Mutating a minibinder against a bacterial tRNA-specific adenosine deaminase

The target is a bacterial tRNA-specific adenosine deaminase, an enzyme that converts adenosine to inosine in tRNA.

Target sequence: MNKFMQAALKEAQLAQEQGEVPVGAAVFQDGKLIAAAHNLTEQTGDPTAHAELLAIKAALAKLGAKNLMGCELFVTLEPCAMCTGAIHLCKLNRVYFGAYDAKSGACGGSVDLPVSGCFDYKTEVYGSIDEPQCEAILKEFFKDIRKGGKHGAKL

Starting binder, 94 residues: SPNKVTVTIRPEDGEIKVRVRQEIDDPRYRPERVTAEWKNNLFRVNVFLKETDMPIAQVKARVDPNDPEQIKKIKEKVKELLKKKLPGVEIIVR

Structure prediction before any mutation:
């Protein structure tokens, strides 16, 4: 298991324990953890409170910086269009994600914004890092919802 | 004989069956790790650094299994990627 994705997966586990969709994110600079966060959309009532955005904001604050050049983001689920935009605006060097999101993923799963040419800054984007582990926590979460009387939860 | 990587990409029943075989003659000279899969209608080939298991190259595409031109294009992209990232390795994409 990738040690950087482990930090993101620990955040995803915290989200799961709190009844949030279990997505975690971690920002690193030169291999050092700067900030980590998880999805908080249910607890905050904020549909933009995604793991990536929260981790990015925390990293900017921690570094006292206006961008995240020289930093790398690890996230357990493929970024959506909003977070993909934030990633490029913040000039992250690289983003590594685990599971693809066929519904809302903007890095290949549904659409592929980084390769579209819509961003001036070129963040490198890689998927499938610890994909089985990143998929498993999502499957466990939606399996538990199904046990609560619902069918048709999907990854 | 050199190390060899074979990627088989076969459209079948509205899906793509994809497999990777890495034949390593001498483990001291093994190539970077290659994975390939078709999942959720997304074709993916990944190359990982053997030392860190970090990705260094990827091909990803939504491919219509019933479109021979798209299949041909993805085979060419995979061959180009693997030749570039696995120097000295025999690359077969079929």
């Amino acid at each position: 298991m990738n040690k950087f994705m482990q930090a993101a997966l620990k955040e995803a586990q915290l989200a799961q324990e709190q009844g949030e969709v279990p997505v975690g994110a971690a920002v690193f600079q030169d291999g050092k953890l700067i900030a980590a966060a998880h999805n908080l959309t249910e607890q905050t009532g904020d549909p933009t409170a995604h793991a990536e955005l929260l981790a990015i904001k925390a990293a900017l604050a921690k570094l006292g910086a206006k961008n995240l050049m020289g930093c790398e983001l690890f996230v357990t689920l493929e970024p959506c269009a909003m977070c993909t935009g934030a990633i490029h605006l913040c000039k992250l060097n690289r983003v590594y994600f685990g599971a693809y999101d066929a519904k809302s993923g903007a890095c290949g799963g549904s659409v592929d914004l980084p390769v579209s040419g819509c961003f001036d800054y070129k963040t490198e984007v890689y998927g499938s890092i610890d994909e089985p582990q990143c998929e498993a926590i999502l499957k466990e979460f939606f399996k538990d919802i199904r046990k609560g009387g619902k069918h048709g939860a999907k990854l | 004989s050199p190390n060899k990587v074979t990627v088989t990409i076969r459209p079948e029943d509205g899906e793509i069956k994809v497999r990777v075989r890495q034949e390593i003659d001498d483990p001291r000279y093994r190539p970077e790790r290659v994975t390939a899969e078709w999942k959720n209608n997304l074709f993916r080939v990944n190359v990982f650094l053997k030392e860190t298991d970090m990705p260094i190259a990827q091909v990803k595409a939504r491919v219509d299994p019933n479109d021979p031109e798209q299949i041909k294009k993805i085979k060419e992209k995979v061959k180009e990627l693997l030749k570039k990232k696995l120097p000295g390795v025999e690359i077969i994409v079929r």

All structures and outcomes here are computed predictions, and none comes from an experiment.

The site on the target combines an aromatic patch (Phe74, Tyr96, Tyr126), a loop region carrying Tyr100 and Asp112, and a helix presenting Glu131 and Glu135. The binder meets it with strands 3 to 5 and a loop. Each round mutates the working design, the best one so far.

1. Predicted affinity following Arg44Lys and Ala57Gly, with the starting design as reference, decreases sharply. On binder strand 4, Arg44 rests against target Tyr100 and forms a salt bridge with target Glu131, while Ala57 on strand 5 only grazes target Tyr126. The variant has no reliable placement. Lysine lacks arginine's flat guanidinium group and glycine can loosen a strand, so either may be responsible. Both are dropped.

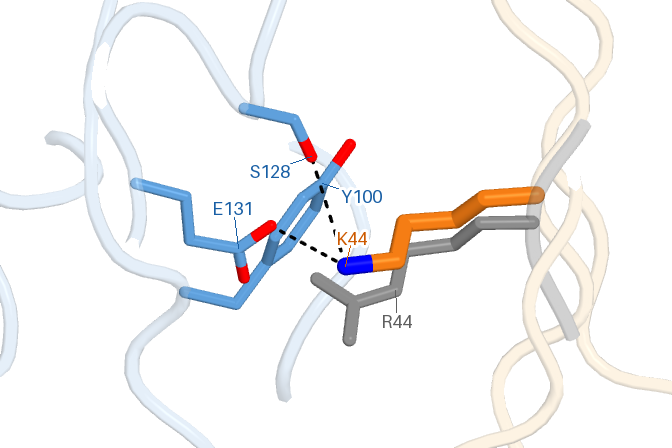
Arg44Lys near target Tyr100, Ser128 and Glu131, with the old side chain gray, the new one orange and target residues blue. In every panel, a dashed line is a polar contact in that particular model; the text goes by what most predictions agree on, which may be fewer bonds.

2. In the Ile56Pro variant, modelled recognition of the target is far poorer. Binder Ile56 hardly reaches target Tyr126, yet without it the binding mode becomes uncertain. Proline has no backbone NH and probably distorts strand 5. Ile56 stays.

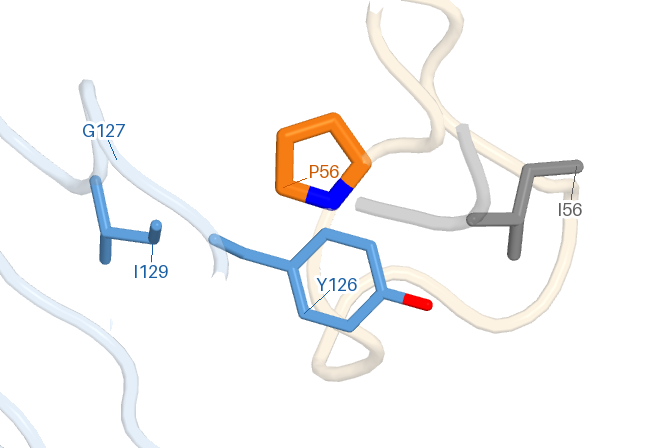
Ile56Pro, overlaid on the earlier pose, near target Tyr126, Gly127 and Ile129.

3. The variant with Leu42Ile and Arg44Ser, assessed against the target, gives a large loss in predicted affinity. Both original side chains lie against target Tyr100, and Leu42 also meets target Gly108. No dependable complex emerges. Serine is probably too short to replace arginine at target Glu131, but the altered branching at 42 may also matter. Neither is kept.

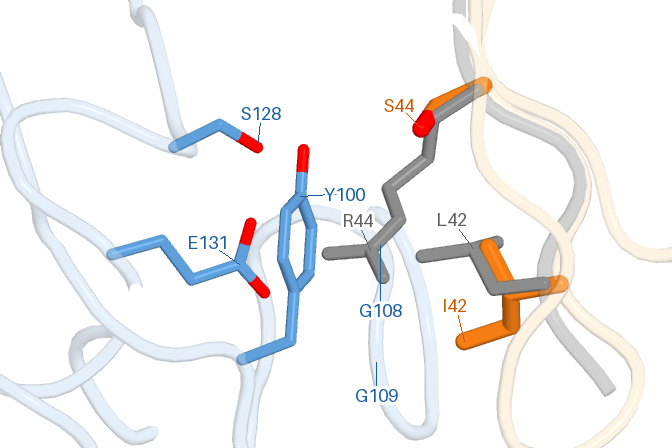
Leu42Ile and Arg44Ser, overlaid on the earlier pose, near target Tyr100, Gly108 and Glu131.

4. Compared with the working design, the binder carrying Glu37Arg and Lys73Glu shows a gain in predicted affinity. On strand 3, Glu37 puts a negative charge beside target Glu131, whereas Arg37 packs against that residue and forms salt bridges with it and target Glu135. Binder Asn40 also gains contact with target Ala102. Position 73, in the binder's helix, makes no lasting target contact either way. The charge reversal at 37 is the likelier cause, though it is not tested alone. Both mutations carry forward.

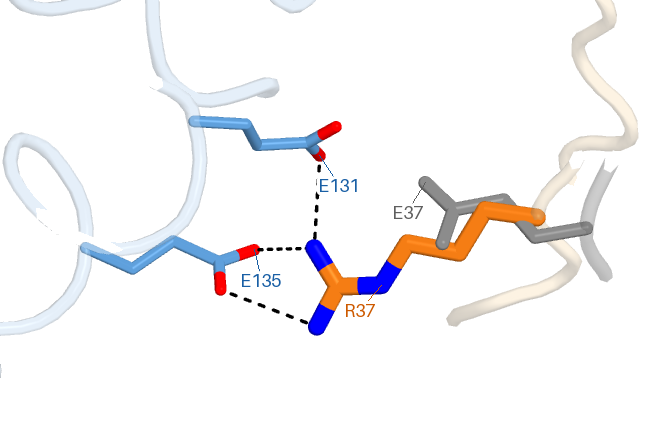
Glu37Arg with target Glu131 and Glu135.

5. As a result of Asn40Asp, predicted affinity is gained. This binder loop position touches target Ala102 before and after. Elsewhere, binder Asp53 gains a hydrogen bond to the backbone of target Met1 and contact with target Asn2. The local contacts do not explain the gain. Asp40 joins the working design.

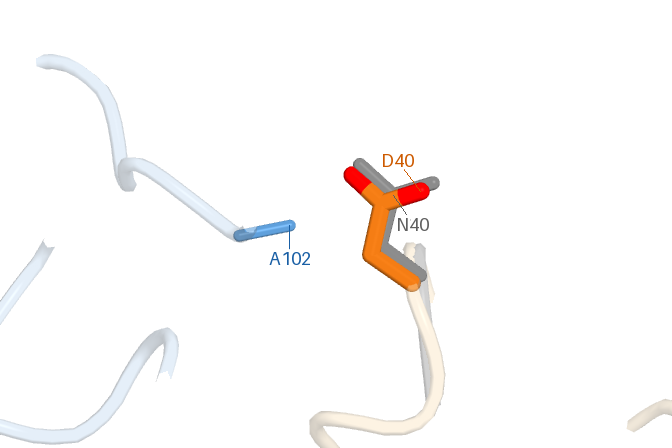
Asn40Asp beside target Ala102.

6. Computed affinity following Lys60Ala decreases relative to the working design. Lys60, on strand 5, forms a salt bridge with target Asp112 and a hydrogen bond to the backbone of target Cys107. Alanine makes neither and only brushes target Tyr100, suggesting that reach and positive charge matter here. Lys60 stays.

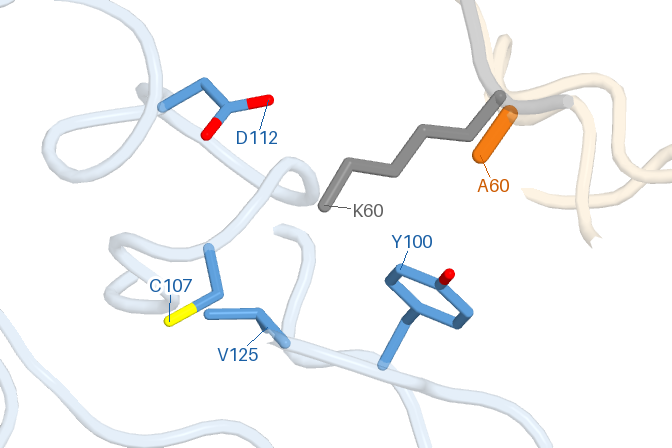
Lys60Ala with target Tyr100, Cys107, Asp112 and Val125.

7. In the Asp53Asn variant, predicted recognition is intact. In this binder loop, asparagine keeps the contacts with target Asn2 and replaces a like-charge approach to target Asp130 with a hydrogen bond, but loses the bond to target Met1. These effects may cancel. The working design keeps Asp53.

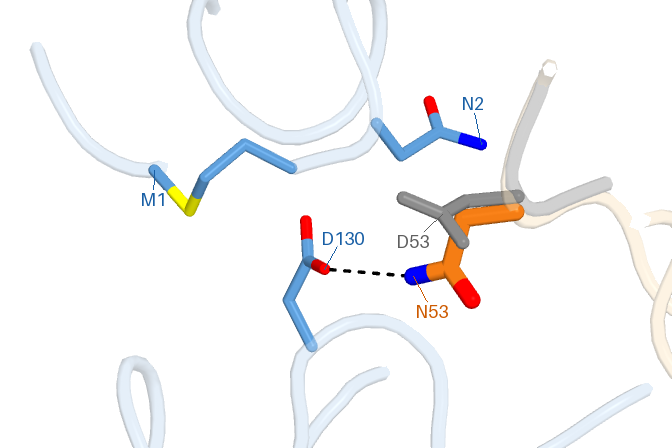
Asp53Asn with target Met1, Asn2 and Asp130.

8. Variant Asn46Ser, assessed against the target, gives essentially no change in predicted affinity. Asn46 on strand 4 skims target Gly127 and Ser128, and serine makes no stable contact, so the position seems to contribute little. The mutation is not adopted.

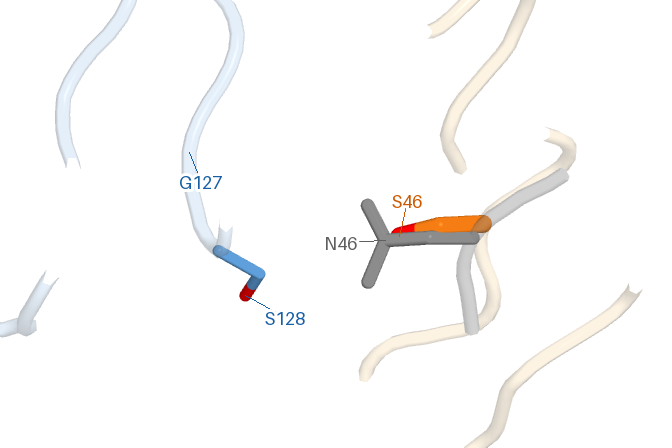
Asn46Ser near target Gly127 and Ser128.

9. Compared with the working design, the binder carrying Asp40Glu shows about the same expected affinity. Both acids lie against target Ala102. Together with round 5, this suggests that charge matters more than length here, although no charged partner is apparent. Asp40 stays.

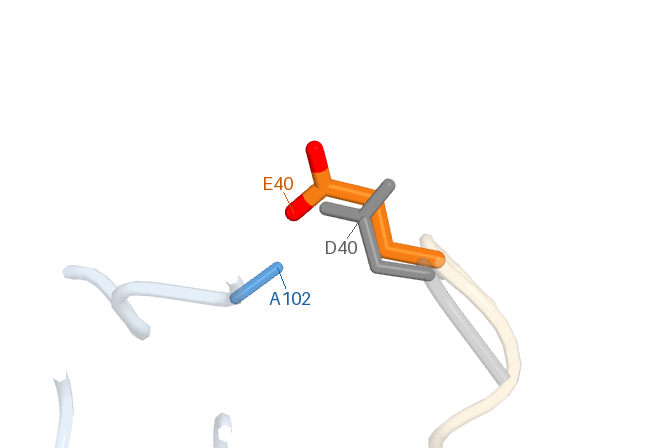
Asp40Glu beside target Ala102.

10. As a result of Asp53Pro and Ala57Ile, much of the predicted affinity is lost. Binder Asp53 engages target Met1 and Asn2, and Ala57 sits at the edge of target Tyr126. The variant cannot be placed with confidence. Proline may reshape the loop, or isoleucine may crowd its surroundings, and the two effects cannot be separated. Both mutations are dropped.

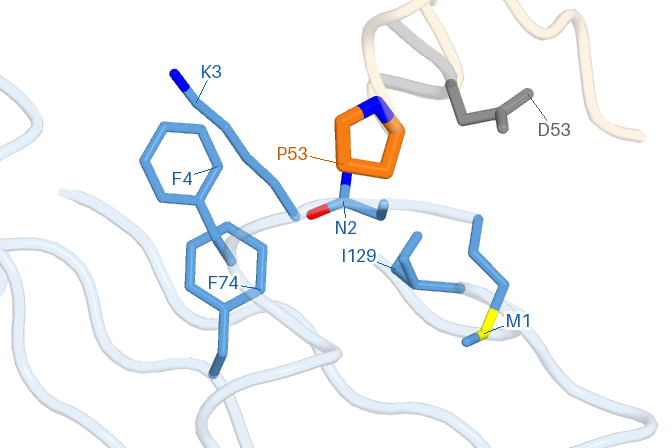
Asp53Pro, overlaid on the earlier pose, near target Met1, Asn2, Phe4, Phe74 and Ile129.

11. Predicted affinity following Ile56Phe is maintained. A marginal contact with target Tyr126 becomes a hydrogen bond from the binder's backbone, while binder Asp53 loses its contacts with target Met1 and Asn2. The ring itself finds no evident packing partner on the target, and Ile56 remains.

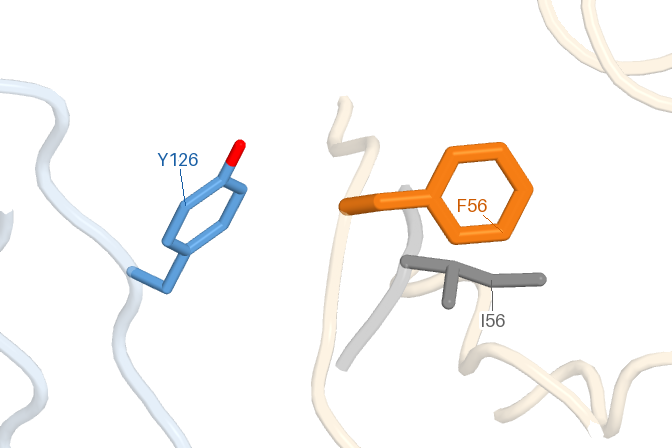
Ile56Phe beside target Tyr126.

12. In the Val59Ala variant, modelled recognition is better. Neither residue at this strand 5 position holds a target contact. Binder Lys60 gains packing against target Tyr100, as does Asp53 against target Met1, while hydrogen bonds to the backbone of target Val125 and Cys107 disappear. A smaller side chain may let the strand settle differently, but the contacts offer no direct explanation. Ala59 carries forward.

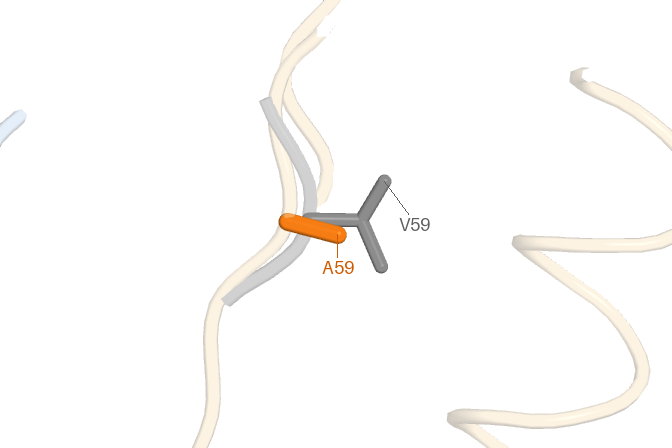
Val59Ala, with no target residue near enough to draw.

13. Variant Arg62His gives no appreciable change in computed affinity. Arg62 on strand 5 hydrogen-bonds to the backbone of target Gly108 and Gly109. Histidine keeps the latter bond, which appears to suffice. The working design retains Arg62.

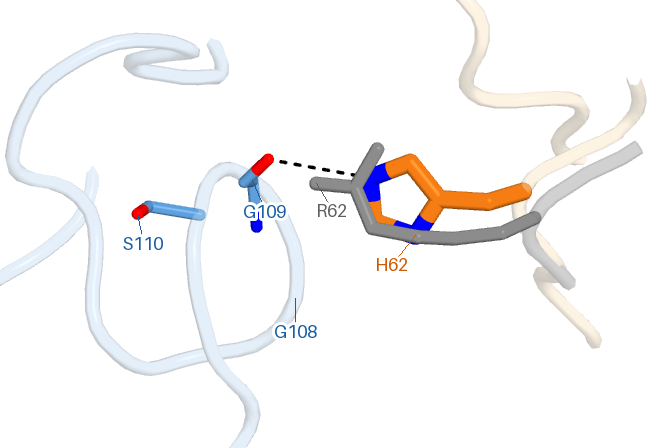
Arg62His with target Gly108, Gly109 and Ser110.

14. Compared with the working design, the binder carrying Asp53Val shows a large loss of predicted affinity. The hydrogen bonds and packing with target Met1 and Asn2 give way to glancing contacts. Since round 11 sheds such contacts without penalty, the cause may instead be a poor fit of nonpolar, beta-branched valine in a loop that accepts aspartate or asparagine. Asp53 stays.

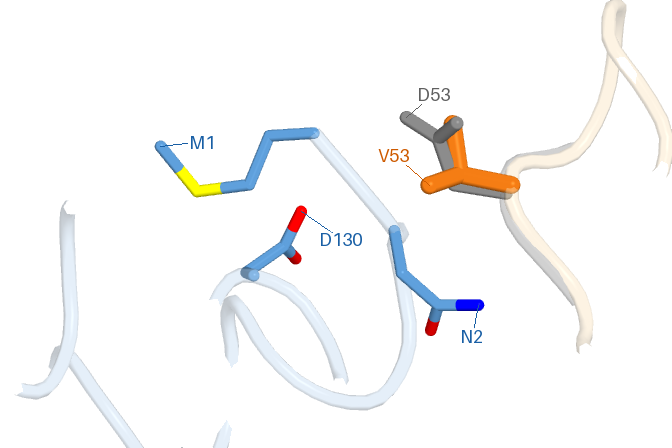
Asp53Val with target Met1, Asn2 and Asp130.

15. As a result of Leu42Tyr and Pro55Lys, predicted affinity falls steeply. Binder Leu42 contacts target Tyr100, and Pro55 nestles among target Tyr96, Tyr126 and Ile129. The variant has no convincing bound arrangement. Tyrosine may be too bulky, or lysine may bring a charge into a hydrophobic patch. Neither is kept.

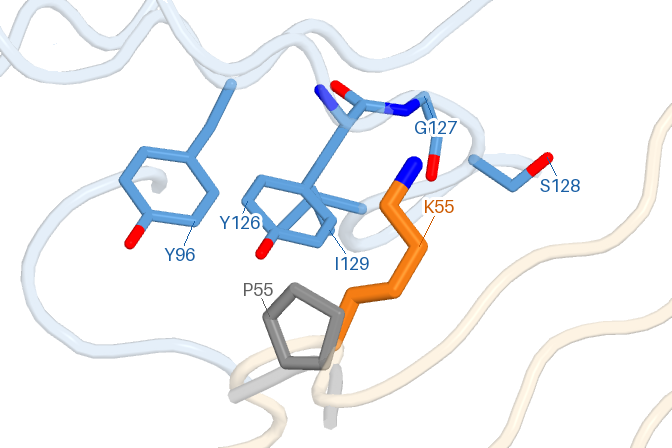
Pro55Lys, overlaid on the earlier pose, near target Tyr96, Tyr126 and Ile129.

16. Expected affinity following Phe48Leu decreases. Phe48 on strand 4 lightly touches target Ser128 and Ile129, and leucine grazes only the latter. Other contacts shift both ways, with binder Lys60 losing its packing against target Tyr100. The ring may support the interface indirectly, and it stays.

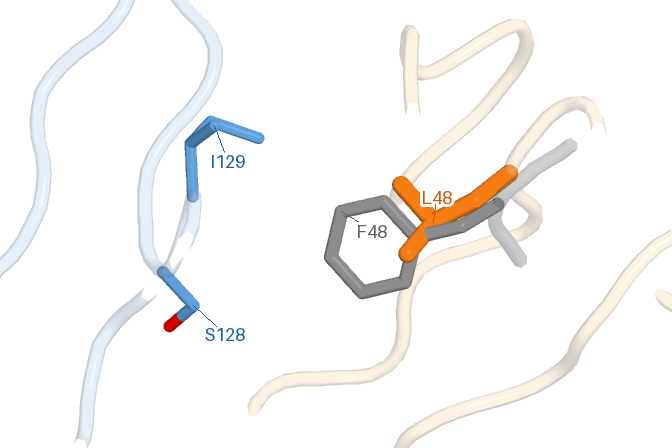
Phe48Leu near target Ser128 and Ile129.

17. In the Arg44Asp variant, predicted recognition is far poorer. Aspartate still lies against target Tyr100 and hydrogen-bonds to it and to target Ser128, but the salt bridge with target Glu131 is gone. Binder Arg37 also loses its bridge to target Glu135. The new hydrogen bonds apparently cannot replace charge pairing with the acidic helix. Arg44 stays.

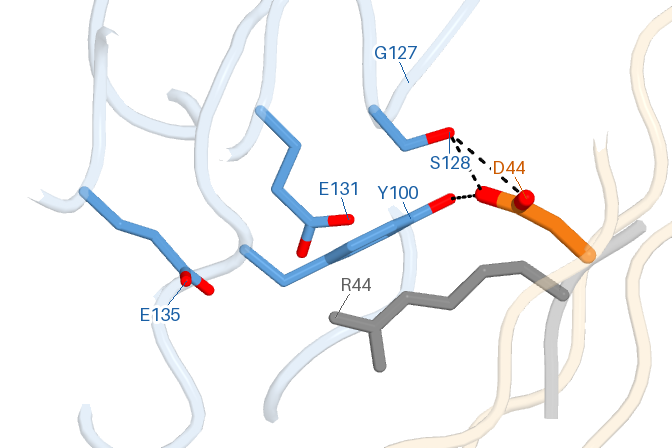
Arg44Asp with target Tyr100, Ser128, Glu131 and Glu135.

18. The variant with Arg37Ser and Asp40Ala gives a loss in predicted affinity. Serine gives up the salt bridges to target Glu131 and Glu135, and alanine scarcely reaches target Ala102. Either change could contribute, and both are dropped.

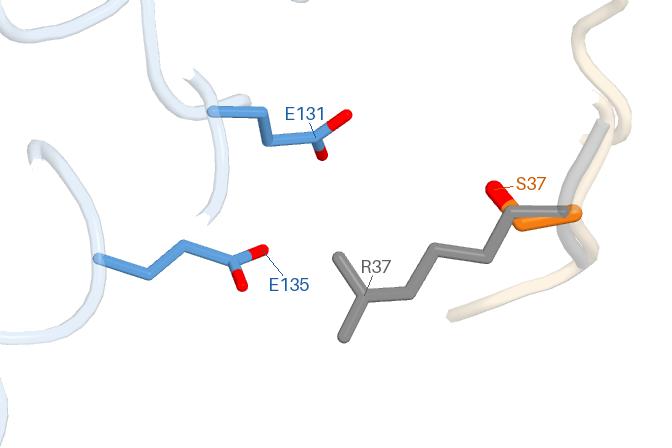
Arg37Ser with target Glu131 and Glu135.

The best design is the one from round 12, carrying Glu37Arg, Asn40Asp, Val59Ala and Lys73Glu. It is predicted to bind far better than the start, with a confidently modelled interface.

Final sequence: SPNKVTVTIRPEDGEIKVRVRQEIDDPRYRPERVTARWKDNLFRVNVFLKETDMPIAQAKARVDPNDPEQIKEIKEKVKELLKKKLPGVEIIVR

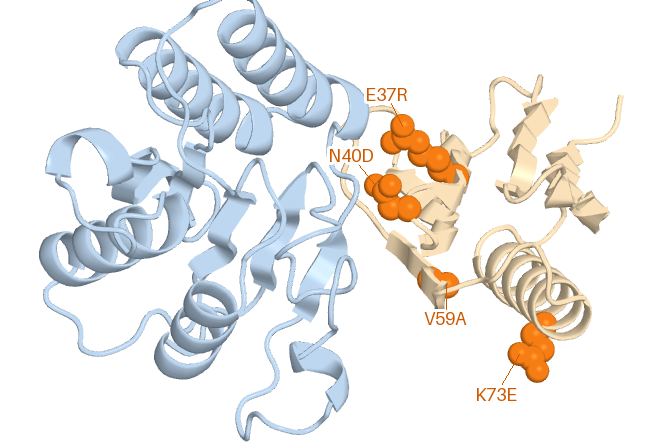
The final complex, with the target pale blue, the binder pale orange and side chains that differ from the start as orange spheres.

The predictions favor long, positive side chains facing the target's acids: binder Arg37, Lys39 and Arg44 at the target's Glu131 and Glu135, and binder Lys60 at target Asp112. Single mutations support this most directly at 44 and 60. Nonpolar packing comes from binder Leu42 on target Tyr100 and from binder Met54 and Pro55 on the aromatic patch, though none is tested alone. Binder Gln58 and either arginine or histidine at 62 supply hydrogen bonds to the target's backbone.

Elsewhere on the binder, the models prefer an acid at 40, phenylalanine over leucine at 48, aspartate or asparagine at 53, and alanine over valine at 59. They disfavor an acid at 44, valine at 53, proline at 56 and trimming Lys60 to alanine.